# A nanobody against the glutaredoxin domain of mouse glutaredoxin domain-containing cysteine-rich protein 1

The surface to be covered lies on the glutaredoxin domain of mouse glutaredoxin domain-containing cysteine-rich protein 1. It consists of a loop bearing leucine, arginine and valines, an adjoining helical region of mixed nonpolar and charged residues, and a second loop that contributes a proline and a leucine.

Target sequence: LQQPSADLEFDRVVIYTTCLRVVRTTFERCELVRKIFQNHRVKFEEKNIALNGDYGKELDERCRRVSEAPSLPVVFIDGHYLGGAEKILSMNESGELQDLLTKIERVQ

Starting nanobody: EVQLVESGGGLVQPGRSLTLSCAASGFTFSKYVMGWYRQAPGKQRELVAAIQSGSTNYADSVKGRFTISRDNAKNSIYLQMNSLRPEDTALYYCAAMDKNVIEAYWGQGTQVTVSS

Co-folded model of the target and the binder:
Amino acid sequence: LQQPSADLEFDRVVIYTTCLRVVRTTFERCELVRKIFQNHRVKFEEKNIALNGDYGKELDERCRRVSEAPSLPVVFIDGHYLGGAEKILSMNESGELQDLLTKIERVQ
Amino acid sequence: EVQLVESGGGLVQPGRSLTLSCAASGFTFSKYVMGWYRQAPGKQRELVAAIQSGSTNYADSVKGRFTISRDNAKNSIYLQMNSLRPEDTALYYCAAMDKNVIEAYWGQGTQVTVSS
């Protein structure tokens, strides 16, 4: 199975989301995670599955490789699976997220 | 067995209209997010419109021109496409999506070609 190379996501935050407001709970969880990364003022890439169906296939493969069922949102940092909304919130509250983001390019 | 059968595609001139239909069976229709996607040759599949319980969501490129609707009694959704443009040319797919919008069932597609 071919996955985007870790070199292509080196020092990047990638977040898989949906913009489909019709799925309110999932949409709100995506908004929460986006806000957390915005508050850390790091650059991040958002892959909106509702706008590009290939991102759904891509995410399914990436999650399968780490034996995780995809449940939006899903965050990858430096090409590695990190987790979803609960994981991100927990890491943010503990300070672990700040530490992980030290190498990530900042938004001015 | 889940089945989604699209119809209504065809060849039309720019500025004209088409209505696409999708008949669904094999699942509890009212519980799913329903939508239309499209894929042009050499391009990625993209969302056109989605509907759940009266709420709708449209791709920016089709807002004001396309309208999705749903008839739960007929287990069907429709896409009214007005003011068609050549860039709307694509294979249009009906999709049924669970609430997480990752798992989806897809129809075989109906071709829409907009050309002079």
């Amino acid at each position: 199975l071919q996955q985007p190379s870790a070199d292509l996501e080196f020092d990047r935050v990638v977040i898989y989301t949906t913009c489909l407001r019709v799925v309110r709970t999932t949409f709100e969880r995506c908004e929460l995670v986006r806000k957390i990364f915005q508050n850390h003022r790091v650059k991040f890439e958002e892959k909106n599955i509702a706008l590009n169906g290939d991102y759904g296939k891509e995410l399914d493969e990436r999650c399968r490789r780490v034996s995780e069922a995809p449940s939006l949102p899903v965050v990858f940092i430096d090409g590695h699976y990190l987790g979803g909304a609960e994981k991100i919130l927990s890491m943010n509250e503990s300070g672990e997220l700040q530490d992980l983001l030290t190498k990530i390019e900042r938004v001015q | 067995e889940v089945q989604l059968v699209e119809s209504g595609g065809g060849l039309v001139q720019p500025g004209r209209s088409l209505t696409l239909s999708c008949a669904a069976s094999g699942f509890t229709f009212s519980k799913y997010v329903m939508g239309w996607y499209r894929q042009a040759p050499g391009k990625q599949r993209e969302l056109v419109a989605a509907i759940q319980s009266g709420s709708t969501n449209y791709a920016d490129s089709v807002k004001g021109r396309f309208t999705i609707s749903r008839d739960n009694a007929k287990n069907s959704i429709y896409l009214q496409m007005n003011s068609l443009r050549p860039e709307d040319t694509a294979l249009y797919y009906c999709a049924a999506m669970d609430k997480n919008v990752i798992e989806a069932y897809w129809g075989q597609g109906t071709q829409v070609t907009v050309s002079s």

None of these binders has been made or assayed, so all structures and outcomes are computed. Residues are numbered sequentially along each chain, not by an antibody scheme. Each mutant derives from the incumbent, the best design so far. The first incumbent is the starting nanobody, which cannot be placed on the target with confidence.

## CDR2 and its neighbouring loops

What does S55F+N57L+V101E do to the starting binder?

Result: The mutant is predicted to be neutral and is not kept. Two polar CDR2 residues become hydrophobic and CDR3 gains a negative charge, but the binder's placement remains uncertain.

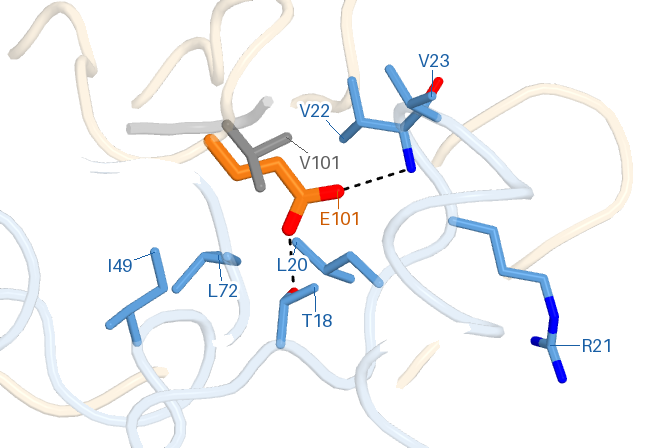
Binder mutation V101E with target residues including L20, V22 and V23; close-ups show the old side chain in gray, the new in orange and the target in blue. Here and below, any dashes link polar atoms that lie close in one sampled model; some don't hold up in repeat predictions, and the text doesn't count them.

How does the binder fare with Q52H+S55D+N100W?

Result: These mutations are predicted to be tolerated, with no gain over the incumbent. Tryptophan offers CDR3 a broad aromatic face, while histidine and aspartate keep CDR2 polar. No dependable binding geometry emerges.

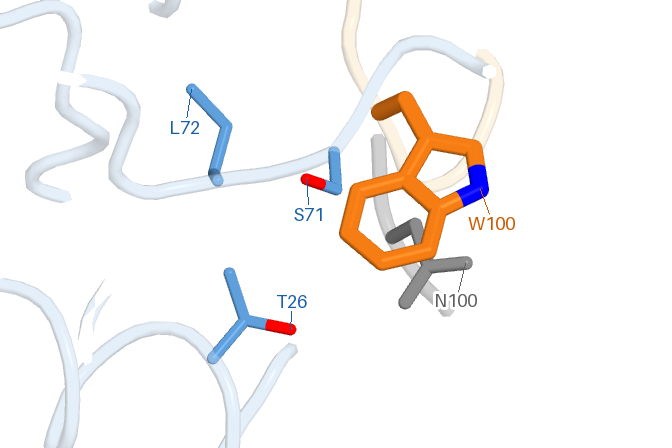
Binder mutation N100W with target T26, S71 and L72.

What is the effect of V33I alone, in the binder's CDR1?

Result: It is predicted to be damaging and is dropped. Isoleucine lengthens a branched hydrophobic side chain by one carbon. With neither complex reliably modelled, contacts cannot explain the loss.

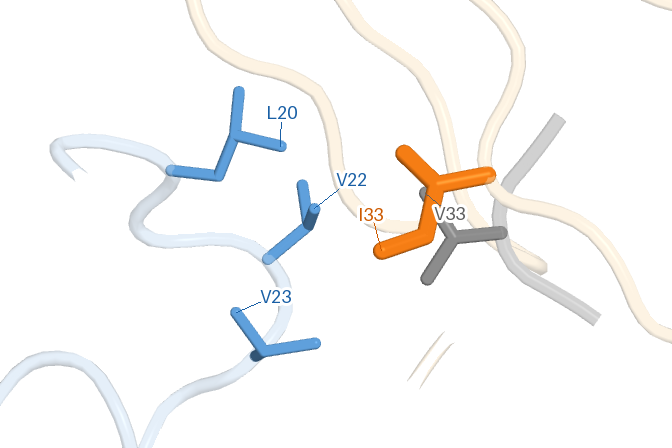
Binder mutation V33I with target L20, V22 and V23.

What happens when the binder's CDR2 takes A50F+Q52I+T56F?

Result: The mutant is inferior by the score. All three positions become more hydrophobic, and two gain aromatic rings. Such surface generally helps only when it fits against a partner, and no trustworthy fit appears here.

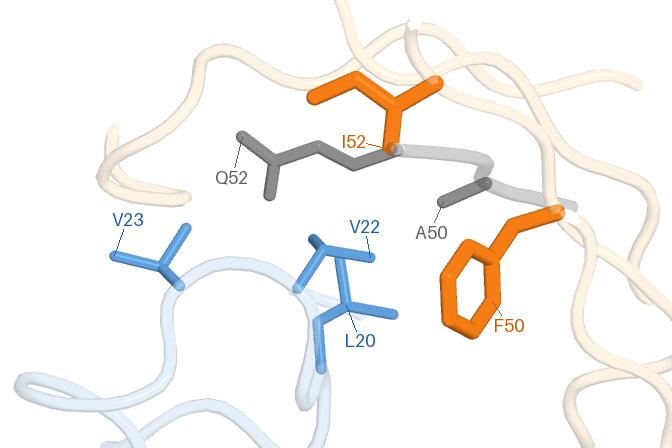
Binder mutations A50F+Q52I with target L20, V22 and V23.

How does the single binder mutation Q52R compare with the incumbent?

Result: Q52R is predicted to be deleterious. A neutral CDR2 amide becomes a longer, positively charged side chain, but the docking is too uncertain to say why that costs anything.

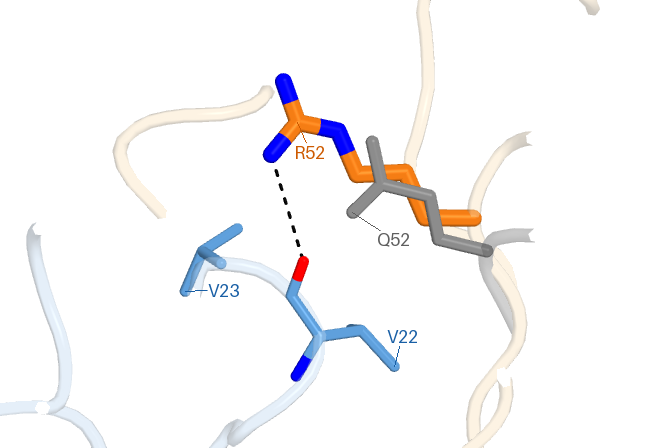
Binder mutation Q52R with target V22 and V23.

What follows from V101Q in the binder's CDR3?

Result: The mutation is predicted to be neutral. A small hydrophobic residue becomes a flexible polar one, and neither has identifiable partners on the target.

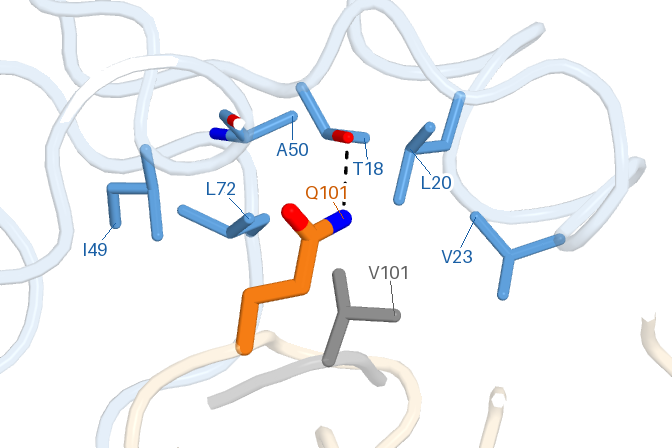
Binder mutation V101Q with target residues including T18, L20 and V23.

Where does A50K+Q52L+N57L leave the binder?

Result: This combination is predicted to be damaging, so the starting design remains the incumbent. CDR2 gains a positive charge and trades two amides for leucines. The placement is still unreliable, and no one mutation can be blamed.

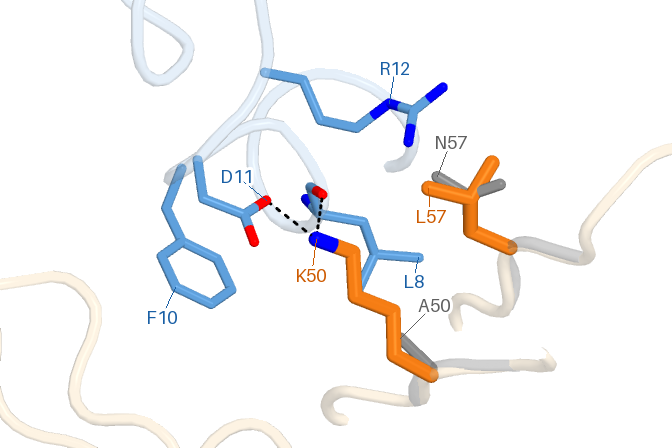
Binder mutations A50K+N57L, with the old binder laid onto the new pose, and target L8, F10, D11 and R12.

## CDR3 and its surroundings

What does M97H, at the base of the binder's CDR3, do?

Result: It is predicted to be strongly advantageous, and the mutant becomes the incumbent. The methionine version has no credible placement, whereas the binder now docks with H97 against target L20 and A50. Histidine's flat ring is less flexible than methionine and plausibly seats better between the target's loop and helix. Whatever the mechanism, this lone mutation accounts for the gain.

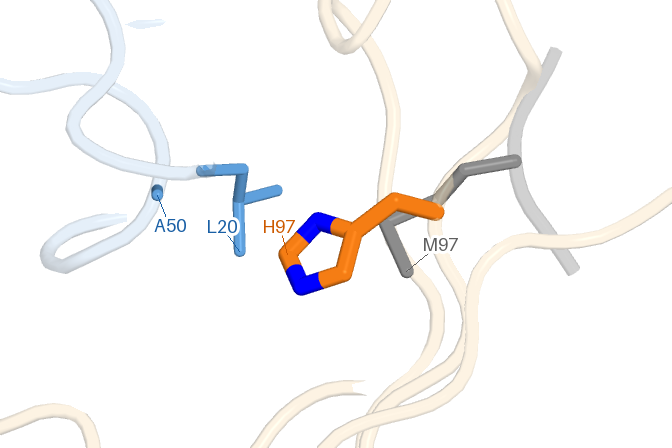
Binder mutation M97H with target L20 and A50.

With H97 in place, how does the binder respond to N57Y+V101F+I102N?

Result: The mutant is far inferior by the score. In the incumbent, binder N57 in CDR2 hydrogen-bonds to the backbone of target R21 and rests against R21 and V22. Binder V101 meets target V23, and binder I102 covers target P70 and L72. The mutant loses this defined arrangement. The aromatic rings may be too bulky, or asparagine too polar for the proline and leucine patch, but these effects cannot be separated.

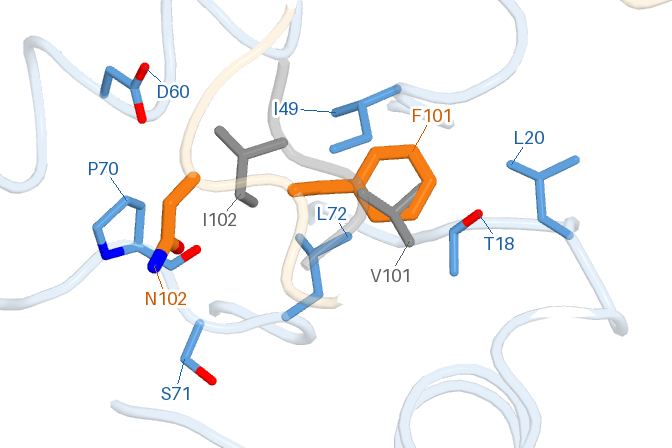
Binder mutations V101F+I102N with target residues including L20, P70 and L72.

What about N57L+N100M+V101W, which leaves binder I102 in place?

Result: It is predicted to be severely deleterious, and the docking again becomes uncertain. Binder N100 only grazes target L72 in the incumbent, so it has little contact to lose. Leucine cannot reproduce binder N57's side-chain hydrogen bonding, and tryptophan may crowd the spot where binder V101 meets target V23. Either could contribute.

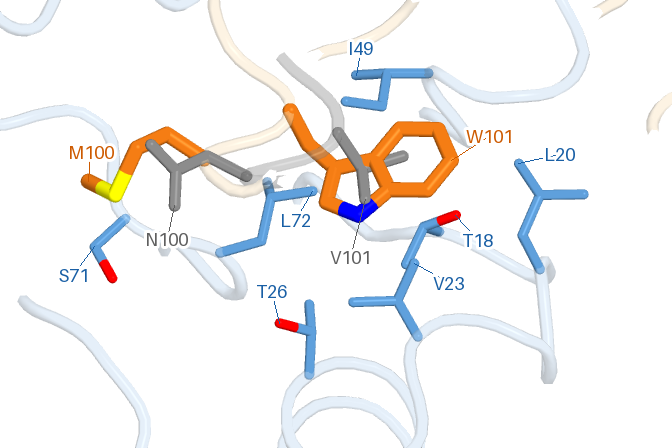
Binder mutations N100M+V101W with target residues including V23, T26 and L72.

## The binder's face around target V22

How does Q52Y+S55M+T56Y in the binder's CDR2 perform?

Result: The set is predicted to be tolerated but does not displace the incumbent. Binder Y52 keeps glutamine's contact with target V22 and also reaches V23. Binder M55 lies against target V22 as serine does, and Y56, like threonine, only skims it. Elsewhere, binder V101 picks up target T18. This region seems to have room for larger side chains without rewarding them.

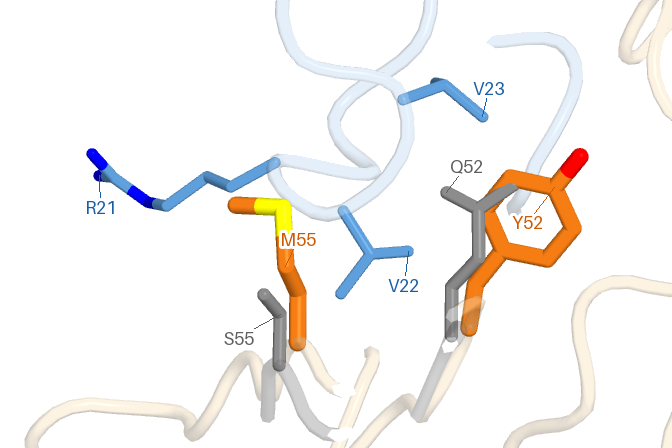
Binder mutations Q52Y+S55M with target R21, V22 and V23.

What comes of V33I+S53D+S55I in the binder?

Result: The mutant is predicted to be neutral and is set aside. Binder I33 presses on target V23, where valine only brushes V22 and V23. Binder position 55 loosens its contact with target V22, and position 53 has no steady partner before or after. Binder A50 and V101 gain packing against target V22 and L20, respectively, while binder E103 comes near the like-charged target D60. Gains and losses may cancel.

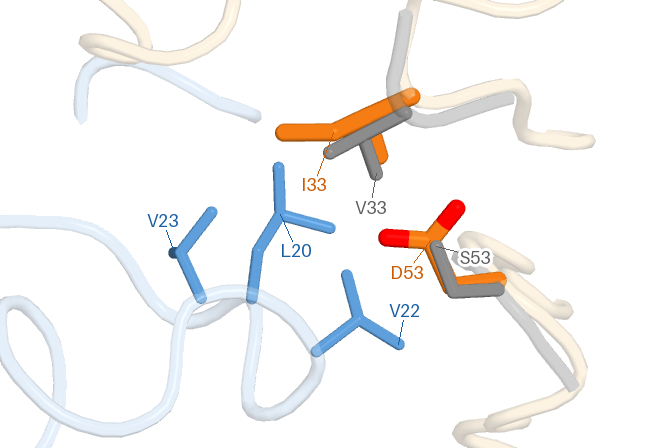
Binder mutations V33I+S53D with target L20, V22 and V23.

How does the binder fare with A50L+N57W+I102R?

Result: These mutations are predicted to be highly damaging, leaving no reliable placement. Leucine adds bulk where binder A50 lightly touches target L20 and V22. Tryptophan replaces the amide bonded to the backbone of target R21, and arginine puts a charge where isoleucine covers target P70 and L72. Each is a plausible cause, but none is isolated.

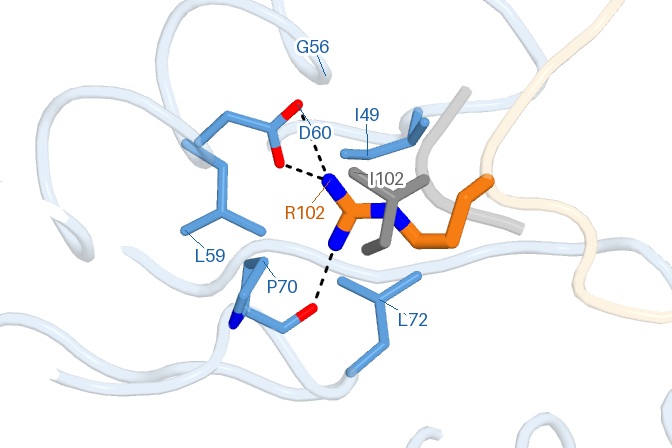
Binder mutation I102R with target residues including D60, P70 and L72.

What is the effect of Q52L+N57Q+V101L on the binder?

Result: The mutant is far superior by the score, and all three mutations join H97 in the incumbent. Binder L52 keeps the contact with target V22, now with a nonpolar side chain. Binder Q57 retains the hydrogen bond to the backbone of target R21 and also bonds to that of C19, while its packing shifts from R21 and V22 to L20 and R21. Binder L101 holds on to target V23 and extends to T18 and T26. At positions 57 and 101, slightly longer reach with unchanged chemistry may improve the fit, although the credit belongs to the set.

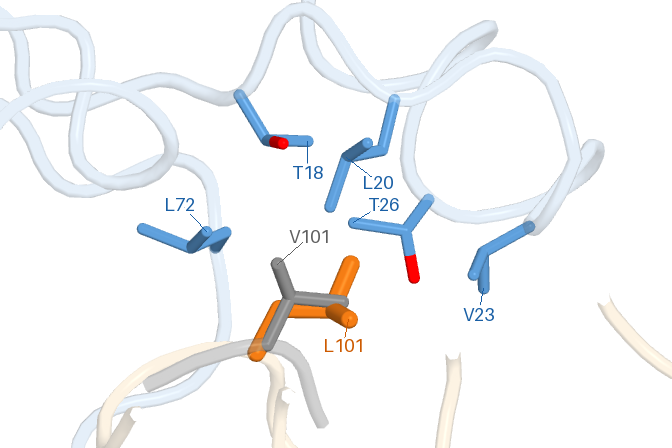
Binder mutation V101L with target residues including T18, V23 and T26.

## The CDR3 flank and the target's helical region

What does S55V+E103L+A104S do to this binder?

Result: It is predicted to be beneficial, and the mutations are kept. Binder E103 sits near target D60, another negative charge, whereas L103 lies against target K57, whose long hydrocarbon stem can suit a leucine. Binder V55 preserves serine's contact with target V22, and S104 just reaches target G53, where alanine has no steady partner. Binder A50 and W106 also gain packing against target V22 and L51, respectively. Relief of repulsion is a reasonable explanation, but E103L is never examined alone.

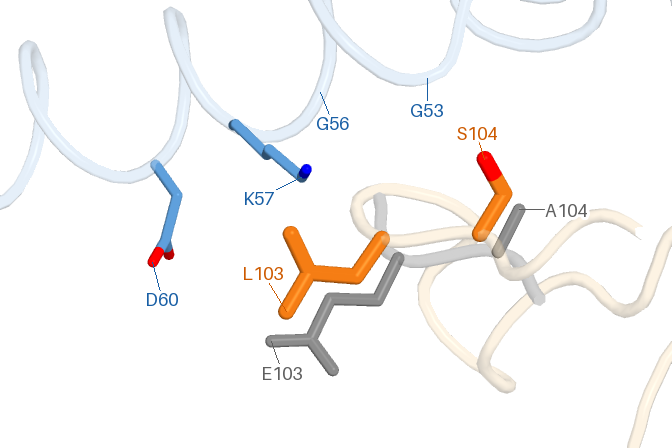
Binder mutations E103L+A104S with target G53, G56, K57 and D60.

## The whole interface

The best design carries Q52L+S55V+N57Q+M97H+V101L+E103L+A104S. It is far superior to the start by the score, and its interface is predicted with confidence.

Final sequence: EVQLVESGGGLVQPGRSLTLSCAASGFTFSKYVMGWYRQAPGKQRELVAAILSGVTQYADSVKGRFTISRDNAKNSIYLQMNSLRPEDTALYYCAAHDKNLILSYWGQGTQVTVSS

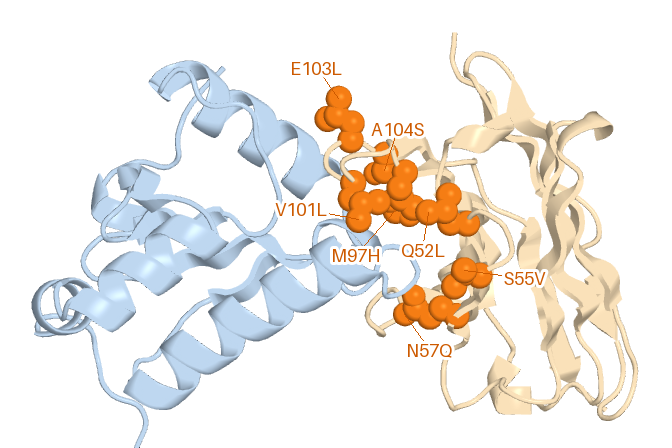
The final complex, with the target in pale blue, the binder in pale orange and side chains that differ from the start as orange spheres.

The predictions favor histidine at binder position 97, against target L20 and A50, the only gain traced to a single mutation. Around target V22 they favor small to medium nonpolar side chains, supplied by binder V33, A50, L52 and V55. At binder position 57 they favor an amide that can hydrogen-bond to the target loop's backbone, with glutamine reaching both C19 and R21.

Further along CDR3, the preference is for aliphatic residues: binder L101 against target T18, V23 and T26, binder I102 against target G56, P70 and L72, and binder L103 against target K57. The framework completes the modelled interface. Binder Y37 hydrogen-bonds to the backbone of target A50 and, with binder W106, covers target L51, while binder L47 meets target C19 and L20.

The predictions disfavor combinations that put leucine or an aromatic residue at binder position 57 together with an aromatic at 101 or a polar or charged residue at 102. A negative charge facing target D60 also looks best avoided. These cautions come from grouped mutations, so each position's share remains uncertain.